A histidine in a surface loop marks the site considered here, on a redoxin domain-containing protein from Bacillota. Beside that loop lie helices bearing both aliphatic and positively charged side chains. The binder is a nanobody (VHH). All structures and binding effects described here are computed, and none has been measured.

Target sequence: MNKLPNLPIQIVGRDNVSNLYDLLGSRPLVLALHRFFGCTLSQYELGNLIREYRSLENPGFDLVVGVQSYPAYIRSLQDRFDGVPVICDVEGELYKALGLGSAADREELGRNPIVAETVAKAKEAGLVHGEDSGNPLQYPGLFVIAPDGEIRYAFRADAPAGLPSLADAAREAGLR

Starting nanobody: EVQLVESGGGLVQAGGSLRLSCVASGITISNDALAWYRQPPGNERDWVATIILDKTKYADSVKGRFTVSRDNAKNTLYLQMNSLEPEDTATYYCWDLDYQIWGQGTLVTVSS

Co-folded model of the target and the binder:
């Protein structure tokens, strides 16, 4: 897959967006797709990614995140996203179109040691499991998209956590 | 090492009661999202009940008969099962939604 598919999307935190390509502009786009936001793994890693993004002066790219959660739930928690727009894709259509994987069952889901490591950090940070939605077996992914829709970098996790940092993704995509 | 161990299963007559326990070791389960599942013989695992903080949810088939609770001092999740019916016969598993781990299961057999 060399190009981002153009799909209808629902988004919180940005106006006048009906399709995925409406997010493309003059700068590269980092698109980070997480599990449902009630999952403490998603809350922890998404929080870290957003904090990293906001710590960068003039990063040279835009950030949009996605979750398998309903827009109403995400609107109730908008302060958690610090102005980063959030795609809400409960049915996982964007995830399927970008070839993201899922565990075969719940036993496989937890097998990677990064799960226990990340859960421990999320609990230390005081994060609490929220609203369940979407695919409970979903693995996350992170993509760097050129202004013309070319996928410059794709990371498709084989565990429910462990997305790369923005710094690492930008480096792999040739942006830094 | 994180483990969940269920106990309290056994043979019981229809209309009877059982209390299942799931003891965690290697972690503290207070504030974790926790659930019970059951696997009838020859079938898939079915969701039974979930507890997140003080909120509980139940499958329709067990509402009013089963109660999920936890005792943080004992690091234990419970399932109180009342008015048991033969269709409740299954291996019961606890599940930690945060750590994504299963217990080994405890068998409940309900005779008519």
């Amino acid at each position: 897959m060399n190009k981002l598919p153009n799909l209808p999307i629902q988004i919180v935190g940005r106006d006048n967006v009906s399709n995925l390509y409406d997010l493309l502009g003059s700068r590269p786009l980092v698109l980070a797709l997480h599990r449902f936001f009630g999952c403490t793994l998603s809350q922890y890693e998404l929080g870290n990614l957003i904090r990293e993004y906001r710590s960068l002066e003039n990063p040279g790219f835009d950030l949009v995140v996605g979750v398998q959660s309903y827009p109403a739930y995400i609107r109730s928690l908008q302060d958690r996203f610090d102005g980063v727009p959030v795609i809400c894709d409960v049915e996982g259509e964007l995830y399927k179109a970008l070839g993201l994987g899922s565990a075969a069952d719940r036993e496989e889901l937890g097998r990677n040691p990064i799960v226990a490591e990340t859960v421990a950090k999320a609990k230390e940070a005081g994060l609490v499991h929220g609203e369940d939605s979407g695919n409970p077996l979903q693995y996350p992914g992170l993509f760097v998209i050129a202004p013309d829709g070319e996928i410059r970098y794709a990371f498709r996790a084989d565990a429910p956590a462990g997305l790369p940092s923005l710094a690492d993704a930008a480096r792999e995509a040739g942006l830094r | 090492e994180v483990q969940l161990v269920e106990s309290g299963g056994g043979l019981v007559q229809a209309g009877g009661s059982l209390r299942l326990s799931c003891v965690a070791s290697g972690i503290t389960i207070s504030n974790d999202a926790l659930a019970w599942y059951r696997q009838p013989p020859g079938n898939e695992r079915d969701w039974v009940a979930t507890i997140i903080l003080d909120k509980t949810k139940y499958a329709d088939s067990v509402k009013g008969r089963f109660t999920v609770s936890r005792d943080n001092a004992k690091n234990t999740l419970y399932l109180q099962m009342n008015s048991l019916e033969p269709e409740d016969t299954a291996t019961y598993y606890c599940w930690d939604l945060d750590y994504q781990i299963w217990g080994q299961g405890t068998l409940v057999t309900v005779s008519s």

Residues are numbered sequentially along each chain, not by an antibody scheme. Every edit is to the binder, and each variant is built on and compared with the running best, initially the starting design.

The first variant combines p.Leu97Phe and p.Tyr99Trp in CDR3. Leu97 rests against the target's loop histidine, His129, while Tyr99 lies on the target's Ala116, Val119 and Lys123. Predicted binding deteriorates versus the running best. The complex cannot be modelled reliably, so the new contacts are unknown. Both edits add bulk, and either might crowd the interface.

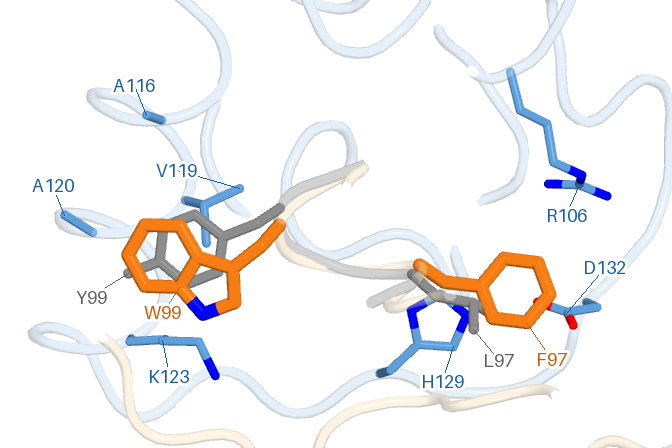
Edits p.Leu97Phe and p.Tyr99Trp near target His129, Val119 and Lys123, with old side chains gray, new ones orange and target residues blue. Throughout, dashed lines are the polar contacts of just the one model drawn; only those that persist from model to model count as bonds in the text.

Taken alone, p.Tyr99Trp enlarges the ring that covers the target's Ala116, Val119 and Lys123. It is worth a look, because it is predicted to impair binding even with Leu97 intact. No dependable pose emerges, but the larger indole may fit this helical surface poorly.

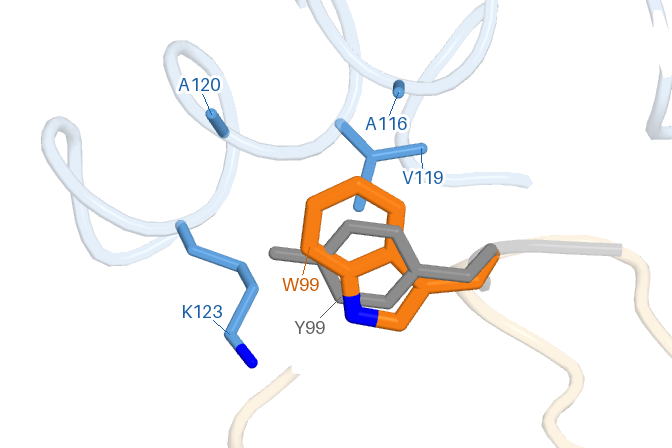
Edit p.Tyr99Trp beside target Ala116, Val119 and Lys123.

Next come p.Ala33Ser in CDR1 and p.Asp98Ile in CDR3. Ala33 touches the target's His129, and Asp98 hydrogen-bonds to that histidine and to the target's Thr40. Modelled binding strength seems lower than for the running best, and the binder's placement is uncertain. Isoleucine cannot make the aspartate's side-chain hydrogen bonds, a plausible cost, though the serine may also contribute.

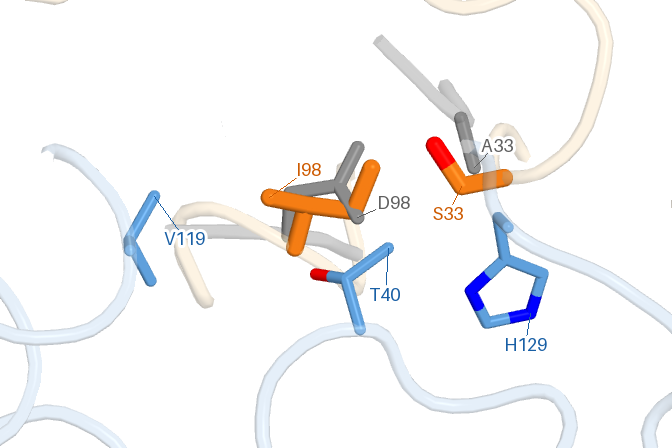
Edits p.Ala33Ser and p.Asp98Ile near target Thr40 and His129.

The pair p.Asp32Ile and p.Gln100Arg replaces a CDR1 aspartate that forms a salt bridge with the target's Lys123, and a CDR3 glutamine lying against the target's Leu109 and Val115. This variant's computed binding underperforms the running best, with no trustworthy pose. Losing the ion pair could be responsible, as could bringing a charge to an aliphatic patch.

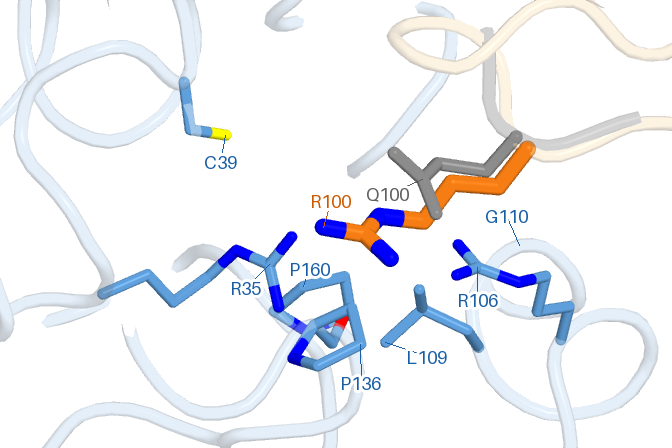
Edit p.Gln100Arg, overlaid on the earlier design's pose, near target Arg35, Arg106 and Leu109.

With p.Tyr99Leu and p.Gln100Arg, both edits face the target's helices, where the tyrosine meets Ala116, Val119 and Lys123 and the glutamine meets Leu109 and Val115. The prediction is a looser binder than the running best, and its orientation is unresolved. Arginine may be unwelcome near the target's own Arg35 and Arg106, but its effect cannot be separated from the leucine's.

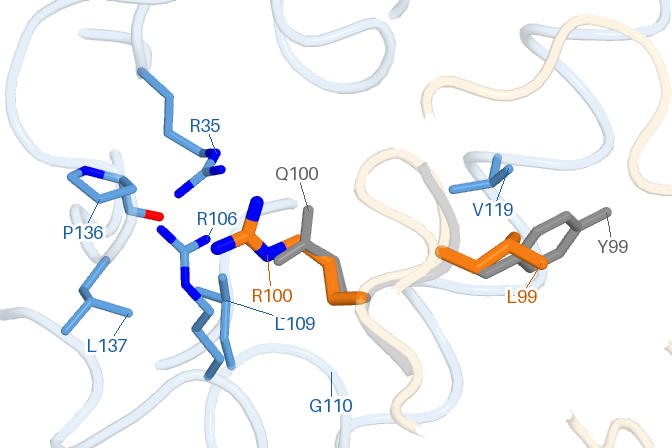
Edits p.Tyr99Leu and p.Gln100Arg, overlaid on the earlier design's pose, near target Arg35, Arg106, Leu109 and Val119.

Through p.Trp95Phe and p.Tyr99His, the binder receives smaller rings at two CDR3 positions. Trp95 lies against the target's Arg106, and Tyr99 against its Ala116, Val119 and Lys123. Predicted affinity falls. Without a credible model of the complex, neither ring can be singled out as the cause.

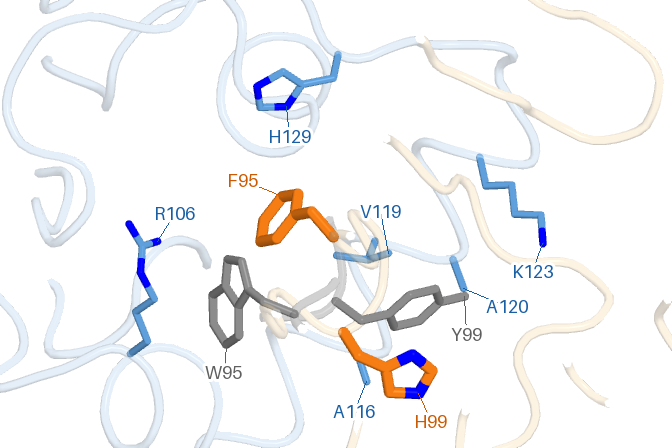
Edits p.Trp95Phe and p.Tyr99His near target Arg106, Val119 and Lys123.

Edits p.Tyr99Asp and p.Gln100Thr shorten the side chains that reach the target's helical surface from Leu109 to Lys123. Computed binding deteriorates, and the pose is unreliable. An aspartate could in principle pair with the target's Lys123, but short polar residues probably cover the neighbouring hydrocarbon poorly.

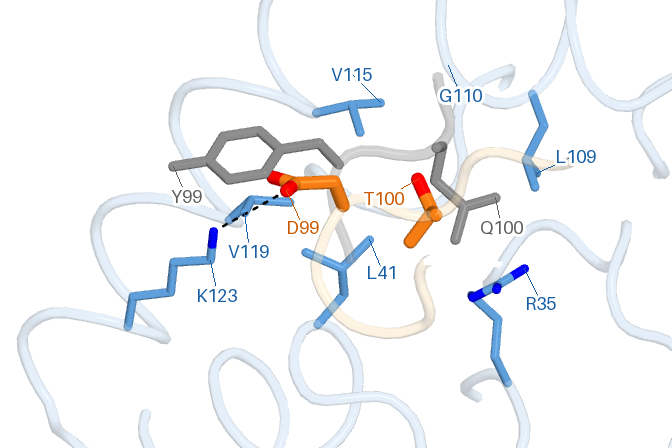
Edits p.Tyr99Asp and p.Gln100Thr near target Leu109, Val115, Val119 and Lys123.

The conservative p.Tyr99Phe removes only the hydroxyl from the ring on the target's Ala116, Val119 and Lys123. Even this is predicted to impair binding, and it leaves the docking uncertain. The tyrosine has no identified hydrogen bond to the target, so the contacts do not explain the loss.

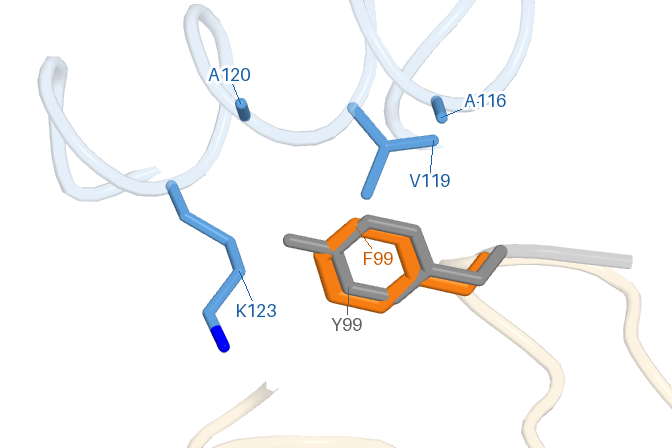
Edit p.Tyr99Phe beside target Ala116, Val119 and Lys123.

In p.Leu97Val with p.Asp98Gln, both original residues contact the target's His129, and the aspartate also bonds to its Thr40. Predicted binding strength seems lower than for the running best, with no settled pose. Glutamine can hydrogen-bond, but it is longer and uncharged and may miss the aspartate's partners. The shorter valine could matter too.

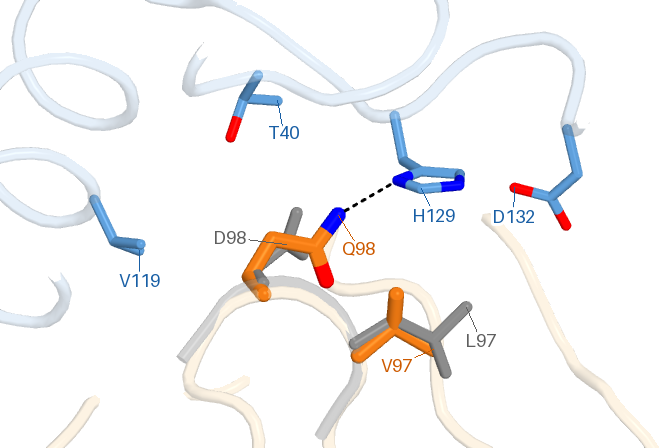
Edits p.Leu97Val and p.Asp98Gln near target Thr40, His129 and Asp132.

Edit p.Tyr99Gly strips away the whole side chain facing the target's Ala116, Val119 and Lys123. The variant's modelled binding underperforms the running best, and no convincing complex is found. Glycine presumably gives up packing while making CDR3 more flexible.

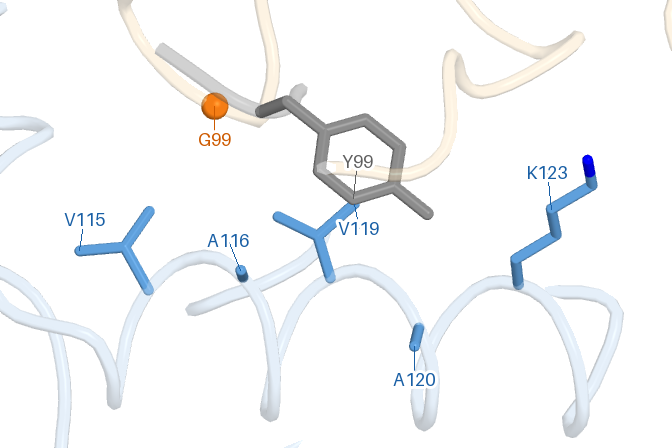
Edit p.Tyr99Gly beside target Ala116, Val119 and Lys123.

Edit p.Tyr99Ala leaves a methyl group in place of the ring on those same target residues. It likely makes a looser binder than the running best, again with a doubtful pose. Since alanine restrains the backbone more than glycine does, lost surface coverage is the simpler explanation for both results.

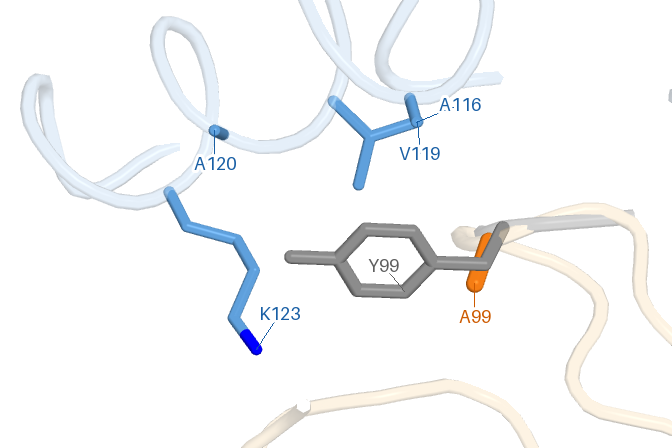
Edit p.Tyr99Ala, overlaid on the earlier design's pose, beside target Ala116, Val119 and Lys123.

In CDR2, p.Leu53Gly removes a leucine that leans on the target's Val128, next to the histidine. Computed affinity falls, and the binder cannot be placed with confidence. The leucine–valine contact probably helps to hold the nanobody against this loop.

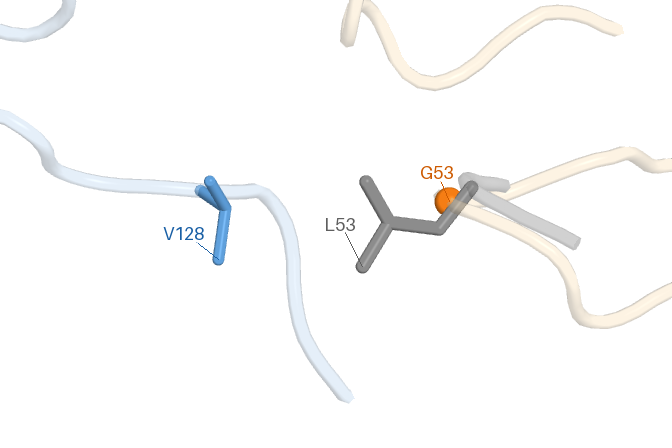
Edit p.Leu53Gly beside target Val128.

Edit p.Tyr99Lys puts a flexible, charged chain where the ring meets the target's Ala116, Val119 and Lys123. Predicted binding deteriorates versus the running best. The geometry is uncertain, but repulsion from the target's lysine is a reasonable suspicion.

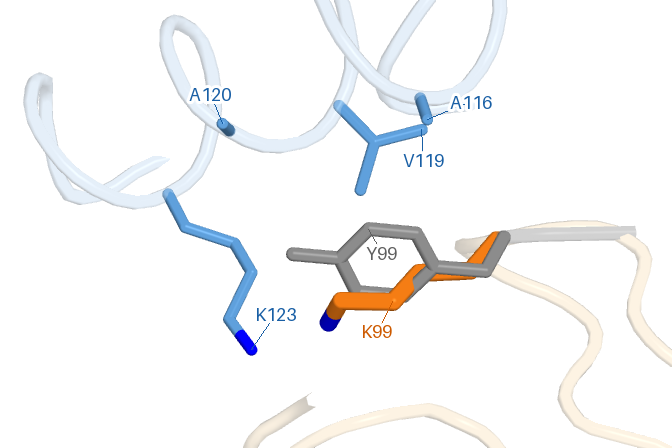
Edit p.Tyr99Lys, overlaid on the earlier design's pose, beside target Val119 and Lys123.

Edits p.Ala33Gly and p.Leu97Lys change two nonpolar residues that touch the target's His129. The pair is worth a look, because it is predicted to improve binding, and both edits enter the running best. Gly33 only grazes the histidine, whereas Lys97 stays against it and adds a salt bridge to the target's Asp132. Lysine seems suited to this spot, with a hydrocarbon stem for the ring and a charged tip for the acid, although no variant separates it from the glycine. The gain comes despite the binder's Asp98 losing its hydrogen bond to His129 and its Gln100 losing touch with the target's Val115.

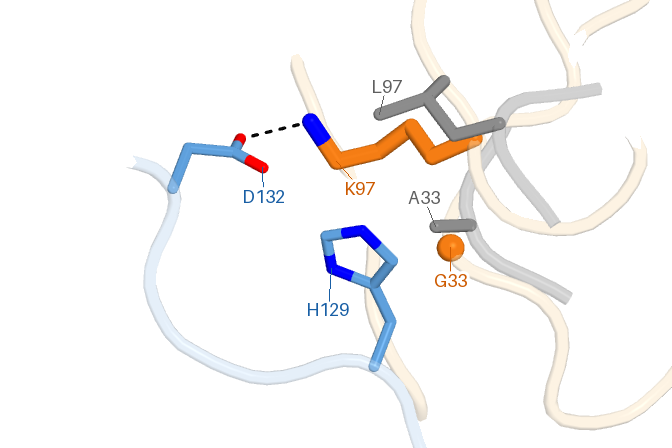
Edits p.Ala33Gly and p.Leu97Lys near target His129 and Asp132.

On this new background, p.Ile52Trp enlarges a CDR2 residue that also sits against the target's His129. Modelled binding strength seems far lower than for the running best, and no reliable pose remains. The space beside the loop may accommodate isoleucine but not a rigid double ring.

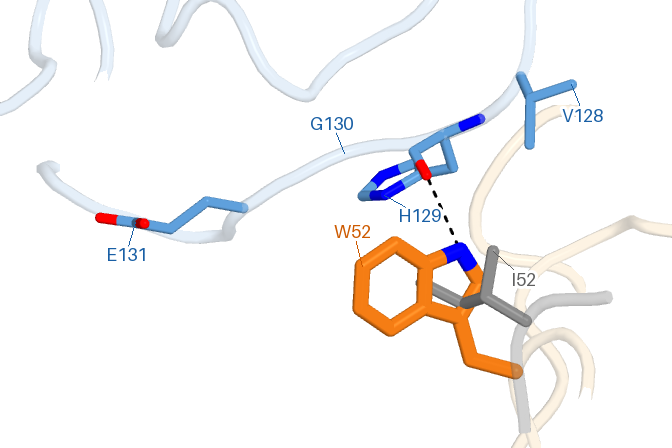
Edit p.Ile52Trp beside target Val128, His129 and Gly130.

Edit p.Trp95Tyr exchanges the indole resting on the target's Arg106 for a phenol. This variant's predicted binding outperforms the running best, and the edit is kept. Yet Tyr95 makes only glancing contact with the arginine, and the binder's framework Tyr37 loses its hydrogen bond to that residue in this model. The contacts do not account for the improvement.

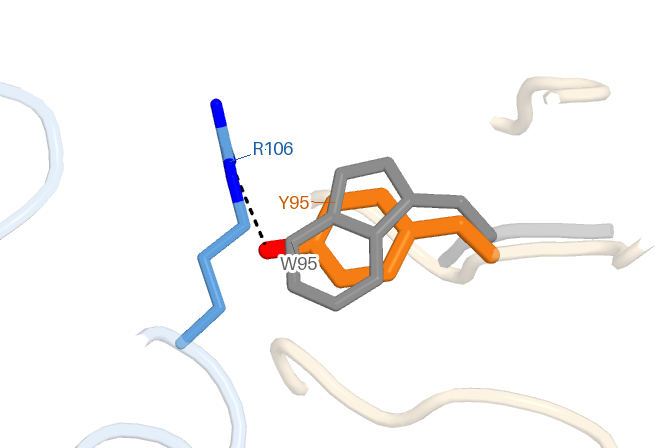
Edit p.Trp95Tyr beside target Arg106.

Edits p.Tyr99Leu and p.Gln100Tyr shift the aromatic ring one place along CDR3. In the running best, Tyr99 covers the target's Ala116, Val119 and Lys123, while Gln100 touches only its Leu109. The prediction is a far tighter binder, and both edits are carried forward. Leu99 retains just the contact with Lys123, but Tyr100 spreads across the target's Leu41, Leu109, Gly110, Val115 and Val119. CDR1 also gains contacts: Ile27 meets the target's Lys123, and Asn31 touches its Val128 and forms a backbone-to-backbone hydrogen bond with its His129.

A ring at position 100 probably fills the nonpolar patch better than glutamine does, perhaps making the ring at 99 dispensable. Leu99 fared worse in prediction alongside Arg100, on the starting background, so its value appears to depend on context. Neither edit is tested alone.

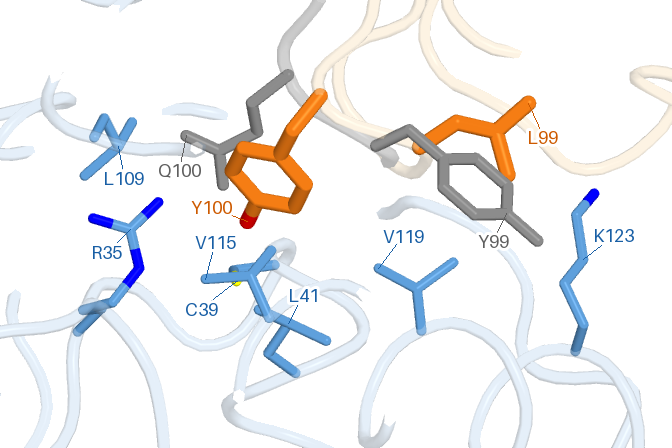
Edits p.Tyr99Leu and p.Gln100Tyr near target Leu41, Leu109, Val115, Val119 and Lys123.

Edit p.Asp98Tyr replaces an aspartate that, in the current running best, nestles against the target's Thr40 and His129 and hydrogen-bonds to both. Computed affinity falls sharply, with no dependable pose, and the edit is discarded. Together with the earlier paired edits to isoleucine and glutamine, this suggests that the position needs a compact hydrogen-bond acceptor.

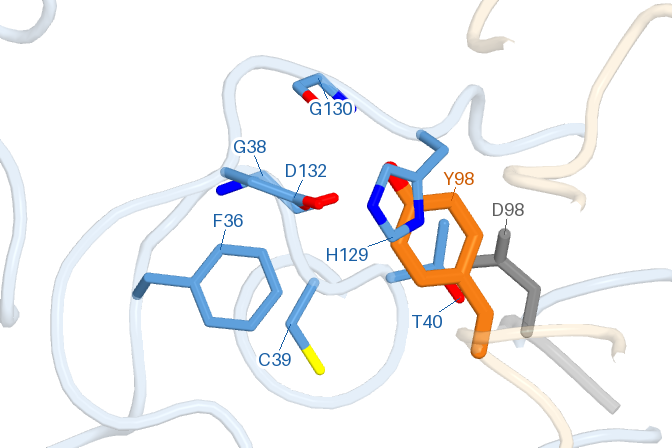
Edit p.Asp98Tyr, overlaid on the earlier design's pose, near target Cys39, Thr40 and His129.

The best design overall carries p.Ala33Gly, p.Trp95Tyr, p.Leu97Lys, p.Tyr99Leu and p.Gln100Tyr. It is predicted to bind far better than the starting nanobody, and its interface is modelled with confidence.

Final nanobody: EVQLVESGGGLVQAGGSLRLSCVASGITISNDGLAWYRQPPGNERDWVATIILDKTKYADSVKGRFTVSRDNAKNTLYLQMNSLEPEDTATYYCYDKDLYIWGQGTLVTVSS

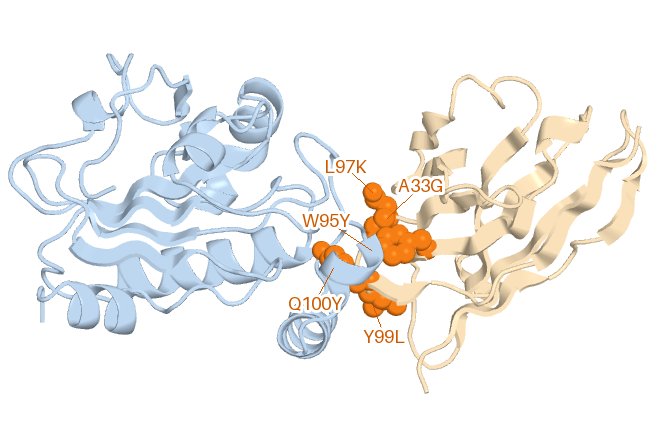
The final complex, with the target pale blue, the binder pale orange and side chains that differ from the start shown as orange spheres.

The predictions favor a binder that grips the target's histidine loop and covers the adjoining helices. At the loop, they favor a small acid at binder position 98 for the target's Thr40 and His129, a long cation at 97 reaching its Asp132 (tested together with Gly33), and aliphatic residues at 52 and 53 against its His129 and Val128. The binder's Asn31 adds hydrogen bonds to the loop's backbone.

On the helices, they favor tyrosine at binder position 100, over the patch around the target's Leu109 and Val115, paired with leucine at 99. The target's Lys123 is held by the binder's Asp32 and the backbone of Thr28, with Ile27 and Leu99 alongside. In the final model, the target's Arg106 rests against the binder's Tyr95 and Trp102 and again hydrogen-bonds to Tyr37, although the like charge of Lys97 is close by.

The predictions disfavor bulky rings at binder positions 52 and 98, removing the side chain at 53, and replacing Tyr99 while position 100 remains glutamine. Arginine at 100 is also suspect, though it appears only in pairs of edits.